The binder covers a mostly helical surface on a tail assembly chaperone from Dyella, where exposed hydrophobic side chains lie among charged ones. All structures and binding effects described here are inferred by computation rather than observed.

The target sequence is MSTMEAFAIRQRANDGRRVALTLPDGSPTDHWLQIRSQWSDAFRQAREEAMQQVARMAQAGKAELDAALEQSLLAVRAALVSDWSFDEPCVPDNVCAFLREAPQIAELVDRAGADDQAFFGNAFASSPTG

The starting 93-residue minibinder is SIFSPLFQEFMKRLRKLLRQIMEVYGSPKLQQMPKLAIKILKKLKEKVKKLGEEVEKKKGKLSPEELEKLRKTVKAILRMADRVIEFFEKKIQ

Predicted structure:
């Protein structure tokens, strides 16, 4: 491995990692999500698209702006999910619908996508600042 | 129509601030740190306010159409910042 290759995280960020799901009471299940890192290409692209969509709504009414913000957060979170164990196709609309109905899983997706050590090991320490 | 370089510079700076606000909102890390997110957003909101003041100081170098678009954009970004701050404030409850 070249010295520069030791710093390359893009492939691992895009490949993601498997995260087990629990029921709301904490009991385990056989279900899982494949979660991309916040450094993945798909996540960065989704944030750019969400920003542009909200910008197009910037002068809309308050209710329309609030709805656009809610949808943009769901879409951004959904972009962290590349695959799952459910029978339904893992596509953005289905993932958004699931995360809308399971807000505790949306929080898990944020935690998992931000956990740089889980993707890159001890060579990459997470910062508490954004 | 073609807008002046001054207008284009202001719009570029406003878009950058909008991007920064949206990056806070969509940050998986900051979603877990609402107090820090609010602190950052208030600083960004102040930067938008200051940019609006710069626009007003240079209004004589802008066409009426350019000035109207900049004022609307500043107001819209400030309102969006308030909506995002309120979102994080509710998470603290």
């Amino acid at each position: 491995m070249s010295t520069m290759e030791a710093f390359a995280i893009r492939q691992r960020a895009n490949d993601g990692r498997r995260v087990a799901l629990t029921l709301p009471d904490g009991s385990p299940t056989d279900h899982w999500l494949q979660i991309r890192s916040q450094w993945s290409d798909a996540f960065r692209q989704a944030r750019e698209e969400a920003m542009q969509q909200v910008a197009r709504m910037a002068q809309a009414g308050k209710a329309e702006l609030d709805a656009a913000l809610e949808q943009s957060l769901l879409a951004v979170r959904a972009a962290l999910v590349s695959d799952w164990s459910f029978d339904e196709p893992c596509v953005p609309d289905n993932v958004c619908a699931f995360l809308r109905e399971a807000p505790q899983i949306a929080e898990l997706v944020d935690r998992a996508g931000a956990d740089d050590q889980a993707f890159f090991g001890n060579a990459f320490a997470s910062s508490p600042t954004g | 129509s073609i807008f002046s370089p001054l207008f284009q510079e202001f719009m570029k700076r406003l878009r950058k601030l909008l991007r920064q606000i949206m990056e806070v909102y969509g940050s998986p890390k900051l979603q877990q740190m609402p107090k820090l997110a609010i602190k950052i957003l208030k600083k960004l909101k102040e930067k938008v306010k200051k940019l609006g003041e710069e626009v007003e100081k240079k209004k004589g170098k802008l066409s009426p159409e350019e000035l109207e678009k900049l004022r609307k954009t500043v107001k819209a970004i400030l309102r969006m910042a308030d909506r995002v701050i309120e979102f994080f404030e509710k998470k603290i409850q």

Binder helices 1 and 4 lie over the target's Met51, Val54, Ala55, Ala58, Leu69 and Leu73, while helix 2 reaches its Phe43, Asp110 and Arg111. Each round mutates the reference, meaning the best binder so far, initially the starting design.

Round 1 combines p.Gln32Asn in helix 2 with p.Arg83Glu in helix 4, and the variant's affinity is estimated to be far below the reference's. Asn32 still rests against the target's Arg111. Glu83 trades a salt bridge with the target's Asp66 for one with Lys62, and now faces the like charge of Asp66. Contacts also disappear at binder positions 18, 23 and 31, and neither mutation can be blamed alone.

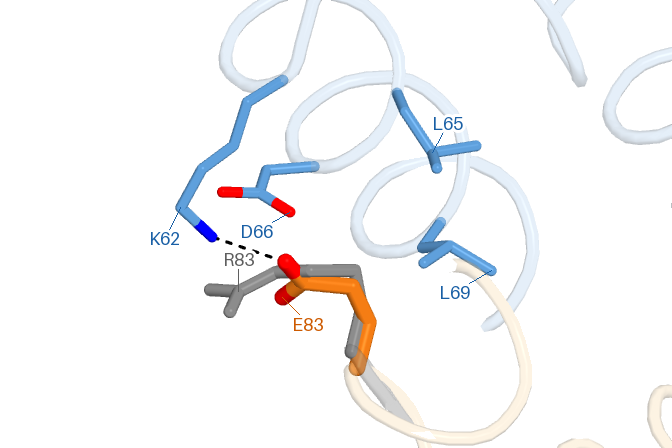
The p.Arg83Glu site with target Lys62, Leu65, Asp66 and Leu69, showing the old side chain in gray, the new in orange and target residues in blue. Throughout, dashed lines are the polar contacts of just the one model drawn; the text counts only contacts that most of the models share.

Round 2 pairs p.Glu23Pro in helix 1 with p.Lys29Arg in helix 2, giving a much weaker predicted hit. Arg29 gains a salt bridge to the target's Asp116. Pro23 leans on the target's Met51 but loses the backbone hydrogen bond to its Arg47, and binder Arg19 loses its salt bridge to Glu48. Proline may distort helix 1, though it is not tested alone.

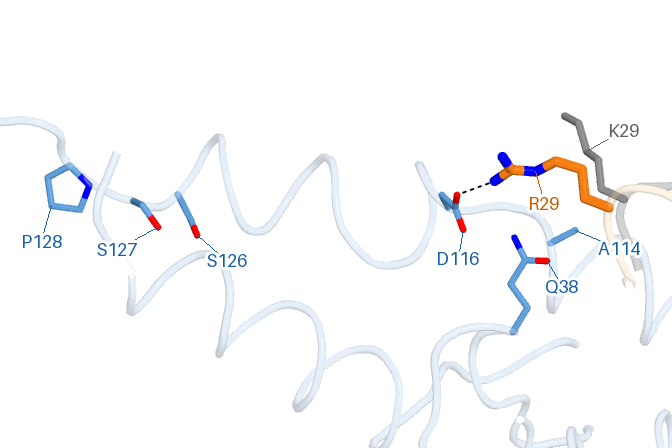
The p.Lys29Arg site with target Gln38, Ala114 and Asp116.

In round 3, the computed effect of p.Val84Phe, in helix 4, is a large reduction in binding. Valine sits against the target's Leu69, whereas the phenylalanine variant cannot be placed reliably on the target. The ring is probably too bulky here.

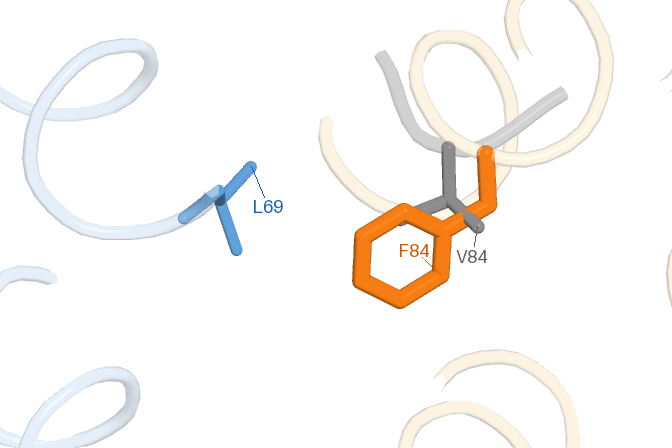
The p.Val84Phe site with target Leu69.

With p.Lys29Trp in round 4, the binder likely ranks alongside the reference. Both side chains only graze the target's Gln38 and Ala114, so the large ring seems to find little to bury against.

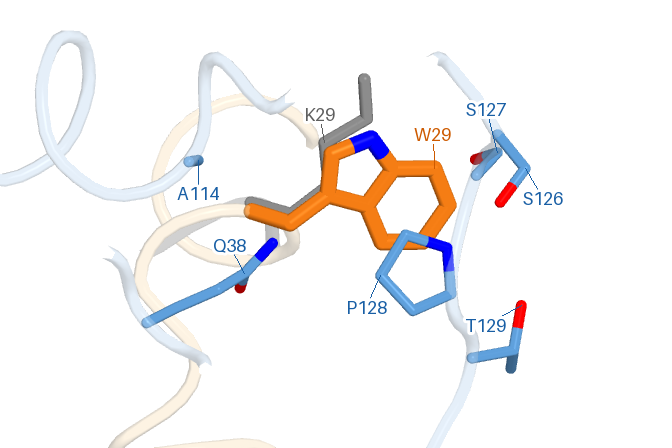
The p.Lys29Trp site with target Gln38, Ala114 and Ser126 to Thr129.

Round 5 brings p.Leu18His in helix 1 and p.Ile77Tyr in helix 4, and estimated affinity is higher than the reference's. His18 keeps leucine's contacts with the target's Met51 and Ala55, adds Val54, and hydrogen-bonds to the Met51 backbone. Tyr77 reaches the target's Ala58, where isoleucine had no steady partner. Either could account for the gain, and both enter the new reference.

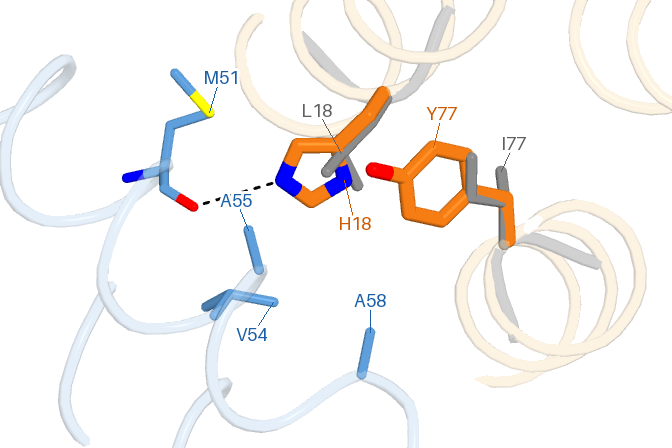
The p.Leu18His and p.Ile77Tyr sites with target Met51, Val54, Ala55 and Ala58.

Round 6 makes p.Ala76Ile and p.Lys91Tyr, both in helix 4, and the binder is a far weaker predicted hit. In the reference, Ala76 lies against the target's Ala58 and Lys91 near the like charge of its Arg77. The variant has no dependable binding arrangement to inspect. Crowding at position 76 is plausible, but the tyrosine could also be responsible.

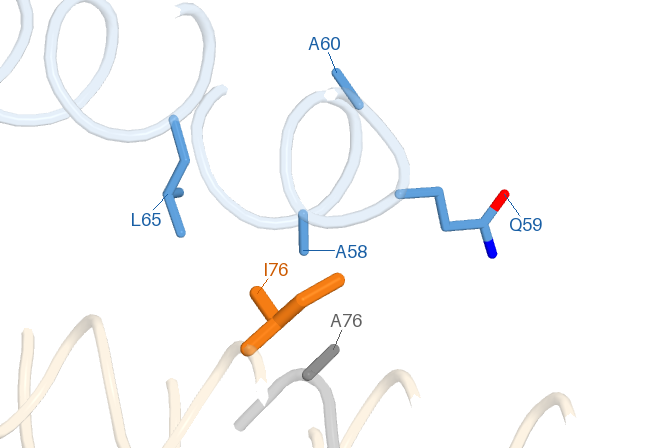
The p.Ala76Ile site with target Ala58, Gln59, Ala60 and Leu65.

In round 7, the predicted effect of p.Tyr77Phe is neutral. The ring now only brushes the target's Ala58, so neither the hydroxyl nor a snug contact there appears essential. The reference keeps its tyrosine.

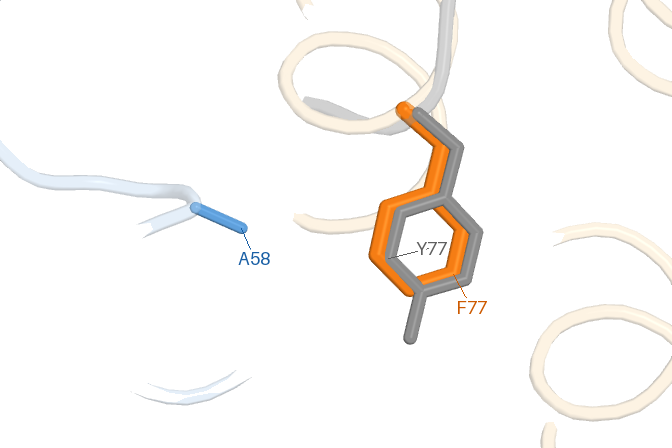
The p.Tyr77Phe site with target Ala58.

With p.His18Phe and p.Tyr25Phe in round 8, both in helix 1, the binder is expected to rank level with the reference. Phe18 still covers the target's Met51, Val54 and Ala55, and Phe25 its Leu69 and Leu73. The hydrogen bonds to the Met51 and Leu69 backbones are gone, suggesting that ring packing matters more than those bonds.

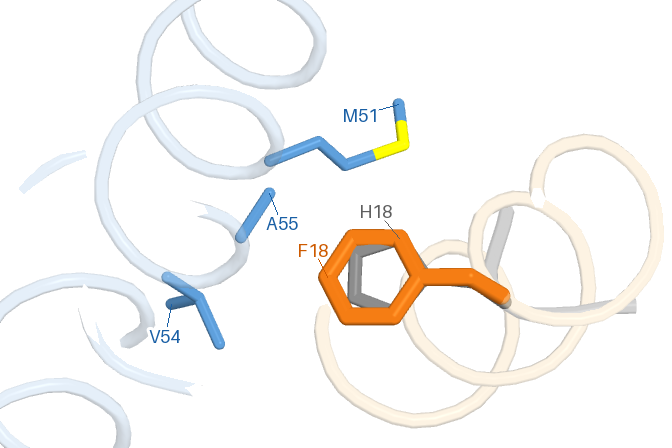
The p.His18Phe site with target Met51, Val54 and Ala55.

Round 9 tries p.Glu23Met, and estimated affinity stays close to the reference's. Methionine still lies along the target's Arg47 without the backbone hydrogen bond, so that bond and the negative charge both look dispensable.

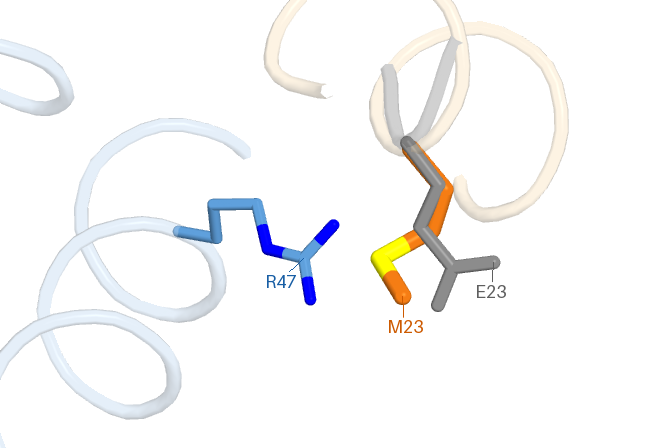
The p.Glu23Met site with target Arg47.

Round 10 introduces p.Pro28Asn in helix 2, making a much weaker predicted hit. Proline nestles against the target's Gln38, Phe43, Asp110 and Ala114, which asparagine scarcely reaches. Binder Gln31 also slips off the target's Leu73 and Asp110. The rigid, nonpolar ring probably both fills this site and sets the angle of the helix.

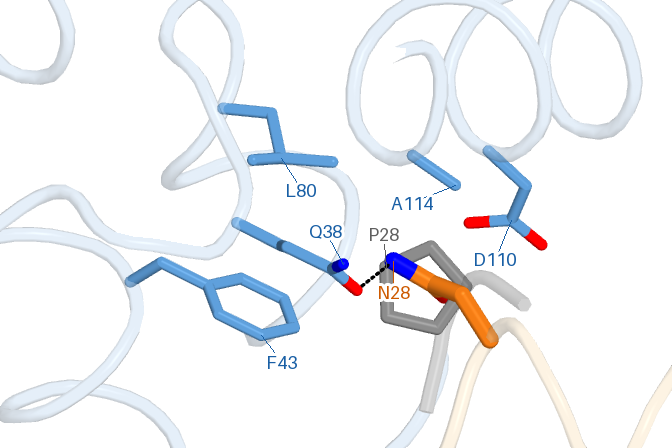
The p.Pro28Asn site with target Gln38, Phe43, Leu80, Asp110 and Ala114.

In round 11, the computed effect of p.His18Ile with p.Arg83Glu is a reduction in binding. Ile18 keeps only the target's Ala55, giving up Met51 and Val54. Glu83 again pairs with the target's Lys62 while facing Asp66. Lost packing and repulsion could each contribute.

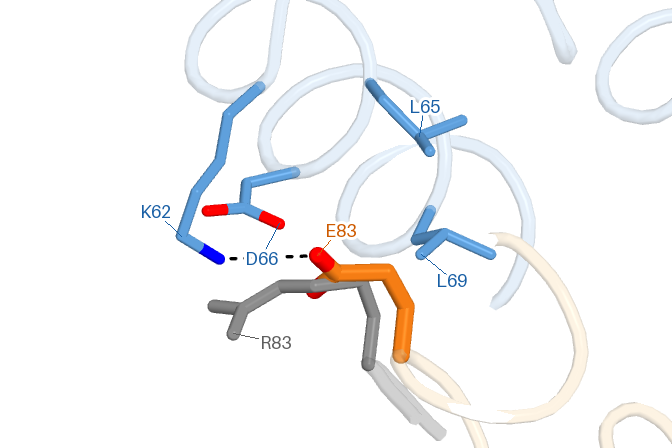
The p.Arg83Glu site with target Lys62, Leu65, Asp66 and Leu69.

With p.Gly26Leu in round 12, in helix 1, the binder likely ranks above the reference. Glycine hardly meets the target, whereas leucine settles among its Arg47, Ser72, Leu73 and Val76, apparently filling a vacant, largely nonpolar hollow. The gain comes even though binder His18 loses its hydrogen bond and its contact with Val54. This variant becomes the reference.

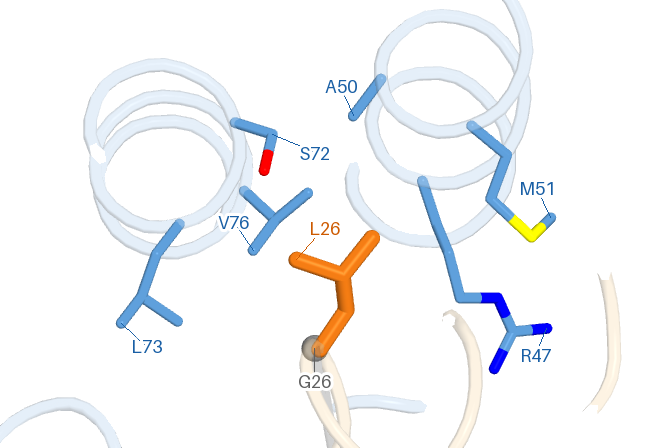
The p.Gly26Leu site with target Arg47, Ala50, Met51, Ser72, Leu73 and Val76.

Round 13 combines p.Tyr25Phe with p.Met80Ile in helix 4, and estimated affinity is about that of the reference. Phe25 again holds the target's Leu69 and Leu73 without a hydrogen bond. Ile80 sits more firmly than methionine, against the target's Val54, Ala58 and Leu65. Meanwhile binder Gln31 loses its hydrogen bond to the target's Arg77, so gains and losses may cancel.

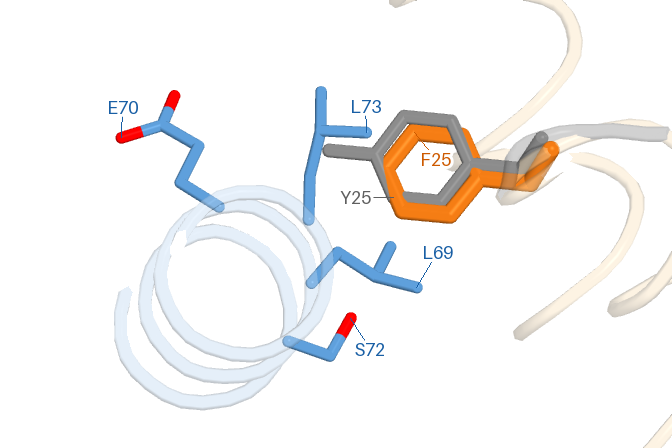
The p.Tyr25Phe site with target Leu69, Glu70, Ser72 and Leu73.

Round 14 makes p.Lys72Val and p.Arg83Tyr in helix 4, giving a comparable predicted hit. Lys72 only skims the target's Gln59, and valine has no lasting partner. Tyr83 gives up the salt bridge but lies across the target's Asp66 and Leu69, which may compensate. Binder Arg79 loses its hydrogen bonds to the Ala58 and Ala60 backbones at no evident net cost.

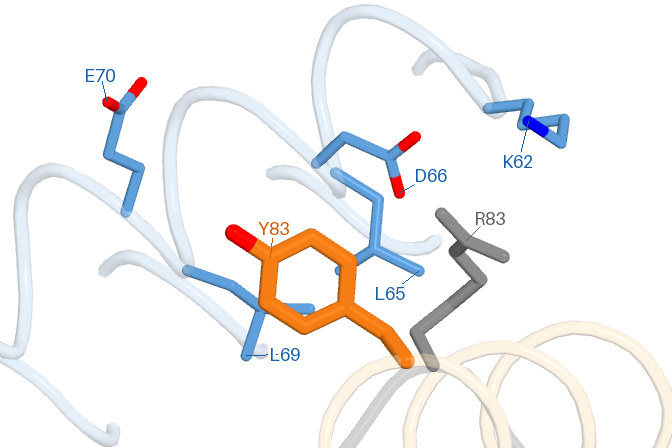
The p.Arg83Tyr site with target Lys62, Leu65, Asp66, Leu69 and Glu70.

In round 15, the modelled effect of p.Lys29Glu on binding is neutral. Contact with the target's Gln38 and Ala114 remains marginal despite the charge reversal, as fits a position on the rim.

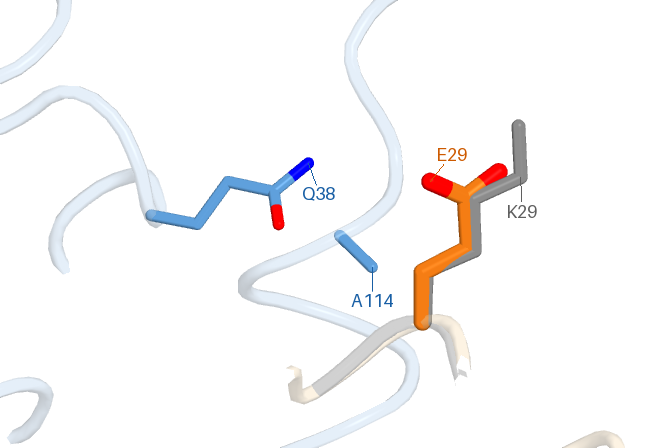
The p.Lys29Glu site with target Gln38 and Ala114.

With p.Glu23Gln in round 16, the binder is predicted to rank beside the reference. Glutamine rests on the target's Met51, which glutamate now only grazes, but this extra contact seems to be worth little.

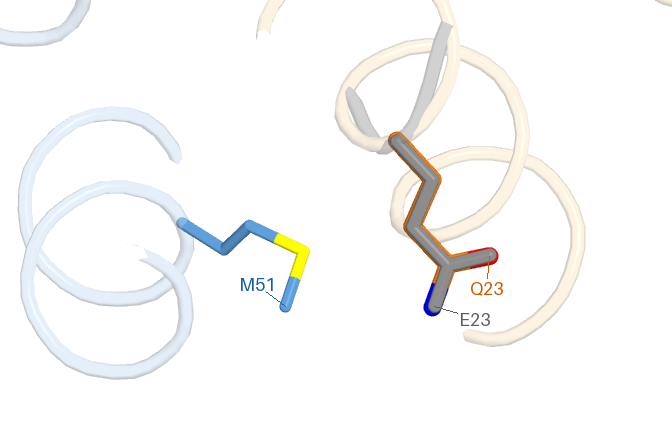
The p.Glu23Gln site with target Met51.

Round 17 pairs p.His18Ile with p.Tyr77Val, and estimated affinity is lower than the reference's. Ile18 touches the target's Ala55 as histidine does, while Val77 loses an already faint contact with its Ala58. These small changes hardly explain the drop. Both mutations do replace rings with beta-branched side chains, which tend to suit helices poorly.

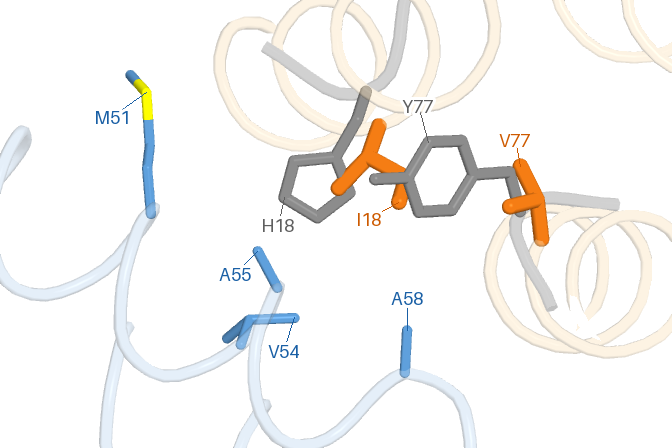
The p.His18Ile and p.Tyr77Val sites with target Met51, Val54, Ala55 and Ala58.

Round 18 combines p.Tyr25His with p.Arg83Val, and the binder is a weaker predicted hit. His25 keeps the hydrogen bond to the target's Leu69 backbone but loses Leu73. Val83 touches Leu69 while giving up the target's Lys62 and Asp66, and a new salt bridge from binder Glu86 to Lys62 evidently does not make up the difference. Either smaller side chain could be at fault.

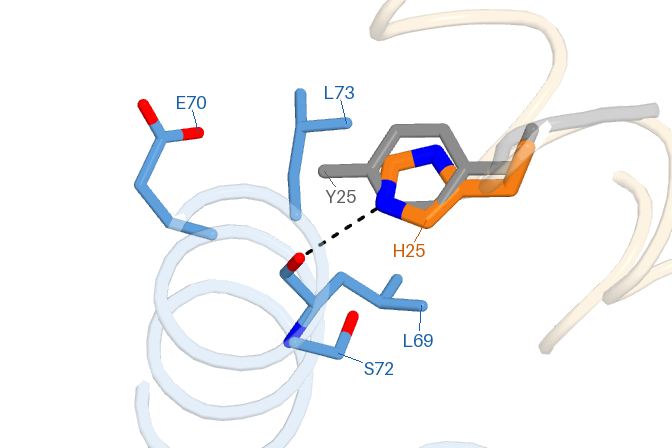
The p.Tyr25His site with target Leu69, Glu70, Ser72 and Leu73.

The best design overall is the round 12 reference, carrying p.Leu18His, p.Gly26Leu and p.Ile77Tyr. It is predicted to bind far better than the starting design, with a confidently modelled interface.

Its sequence is SIFSPLFQEFMKRLRKLHRQIMEVYLSPKLQQMPKLAIKILKKLKEKVKKLGEEVEKKKGKLSPEELEKLRKTVKAYLRMADRVIEFFEKKIQ

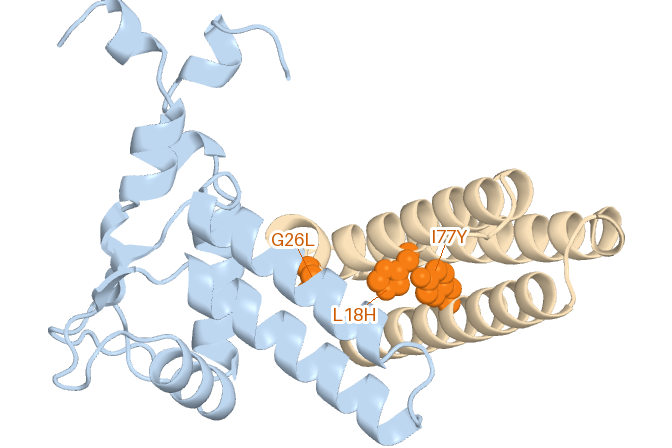
The whole final complex, with the target in pale blue, the binder in pale orange and the side chains that differ from the start as orange spheres.

The predictions favor a binder that covers this target's hydrophobic surface with well-fitted side chains. The clearest single-mutation evidence supports leucine at binder position 26, between the target's Arg47, Leu73 and Val76, proline at 28 against its Phe43, and a compact valine at 84 against its Leu69. Binder Met22 and Phe87, never varied, extend that packing. Evidence from combined mutations favors tyrosine or phenylalanine at 25, spanning Leu69 and Leu73, histidine or phenylalanine at 18, and a ring at 77. At 83, arginine or tyrosine suits the target's Asp66 region, while position 29 accepts varied chemistry and 23 accepts methionine or glutamine.

The predictions argue against phenylalanine at 84 and asparagine at 28. Less certainly, because they only appear in pairs, they also disfavor proline at 23, isoleucine at 18 or 76, histidine at 25, valine at 77, and glutamate or valine at 83. On this surface, filling space without crowding appears to matter more than keeping any one hydrogen bond.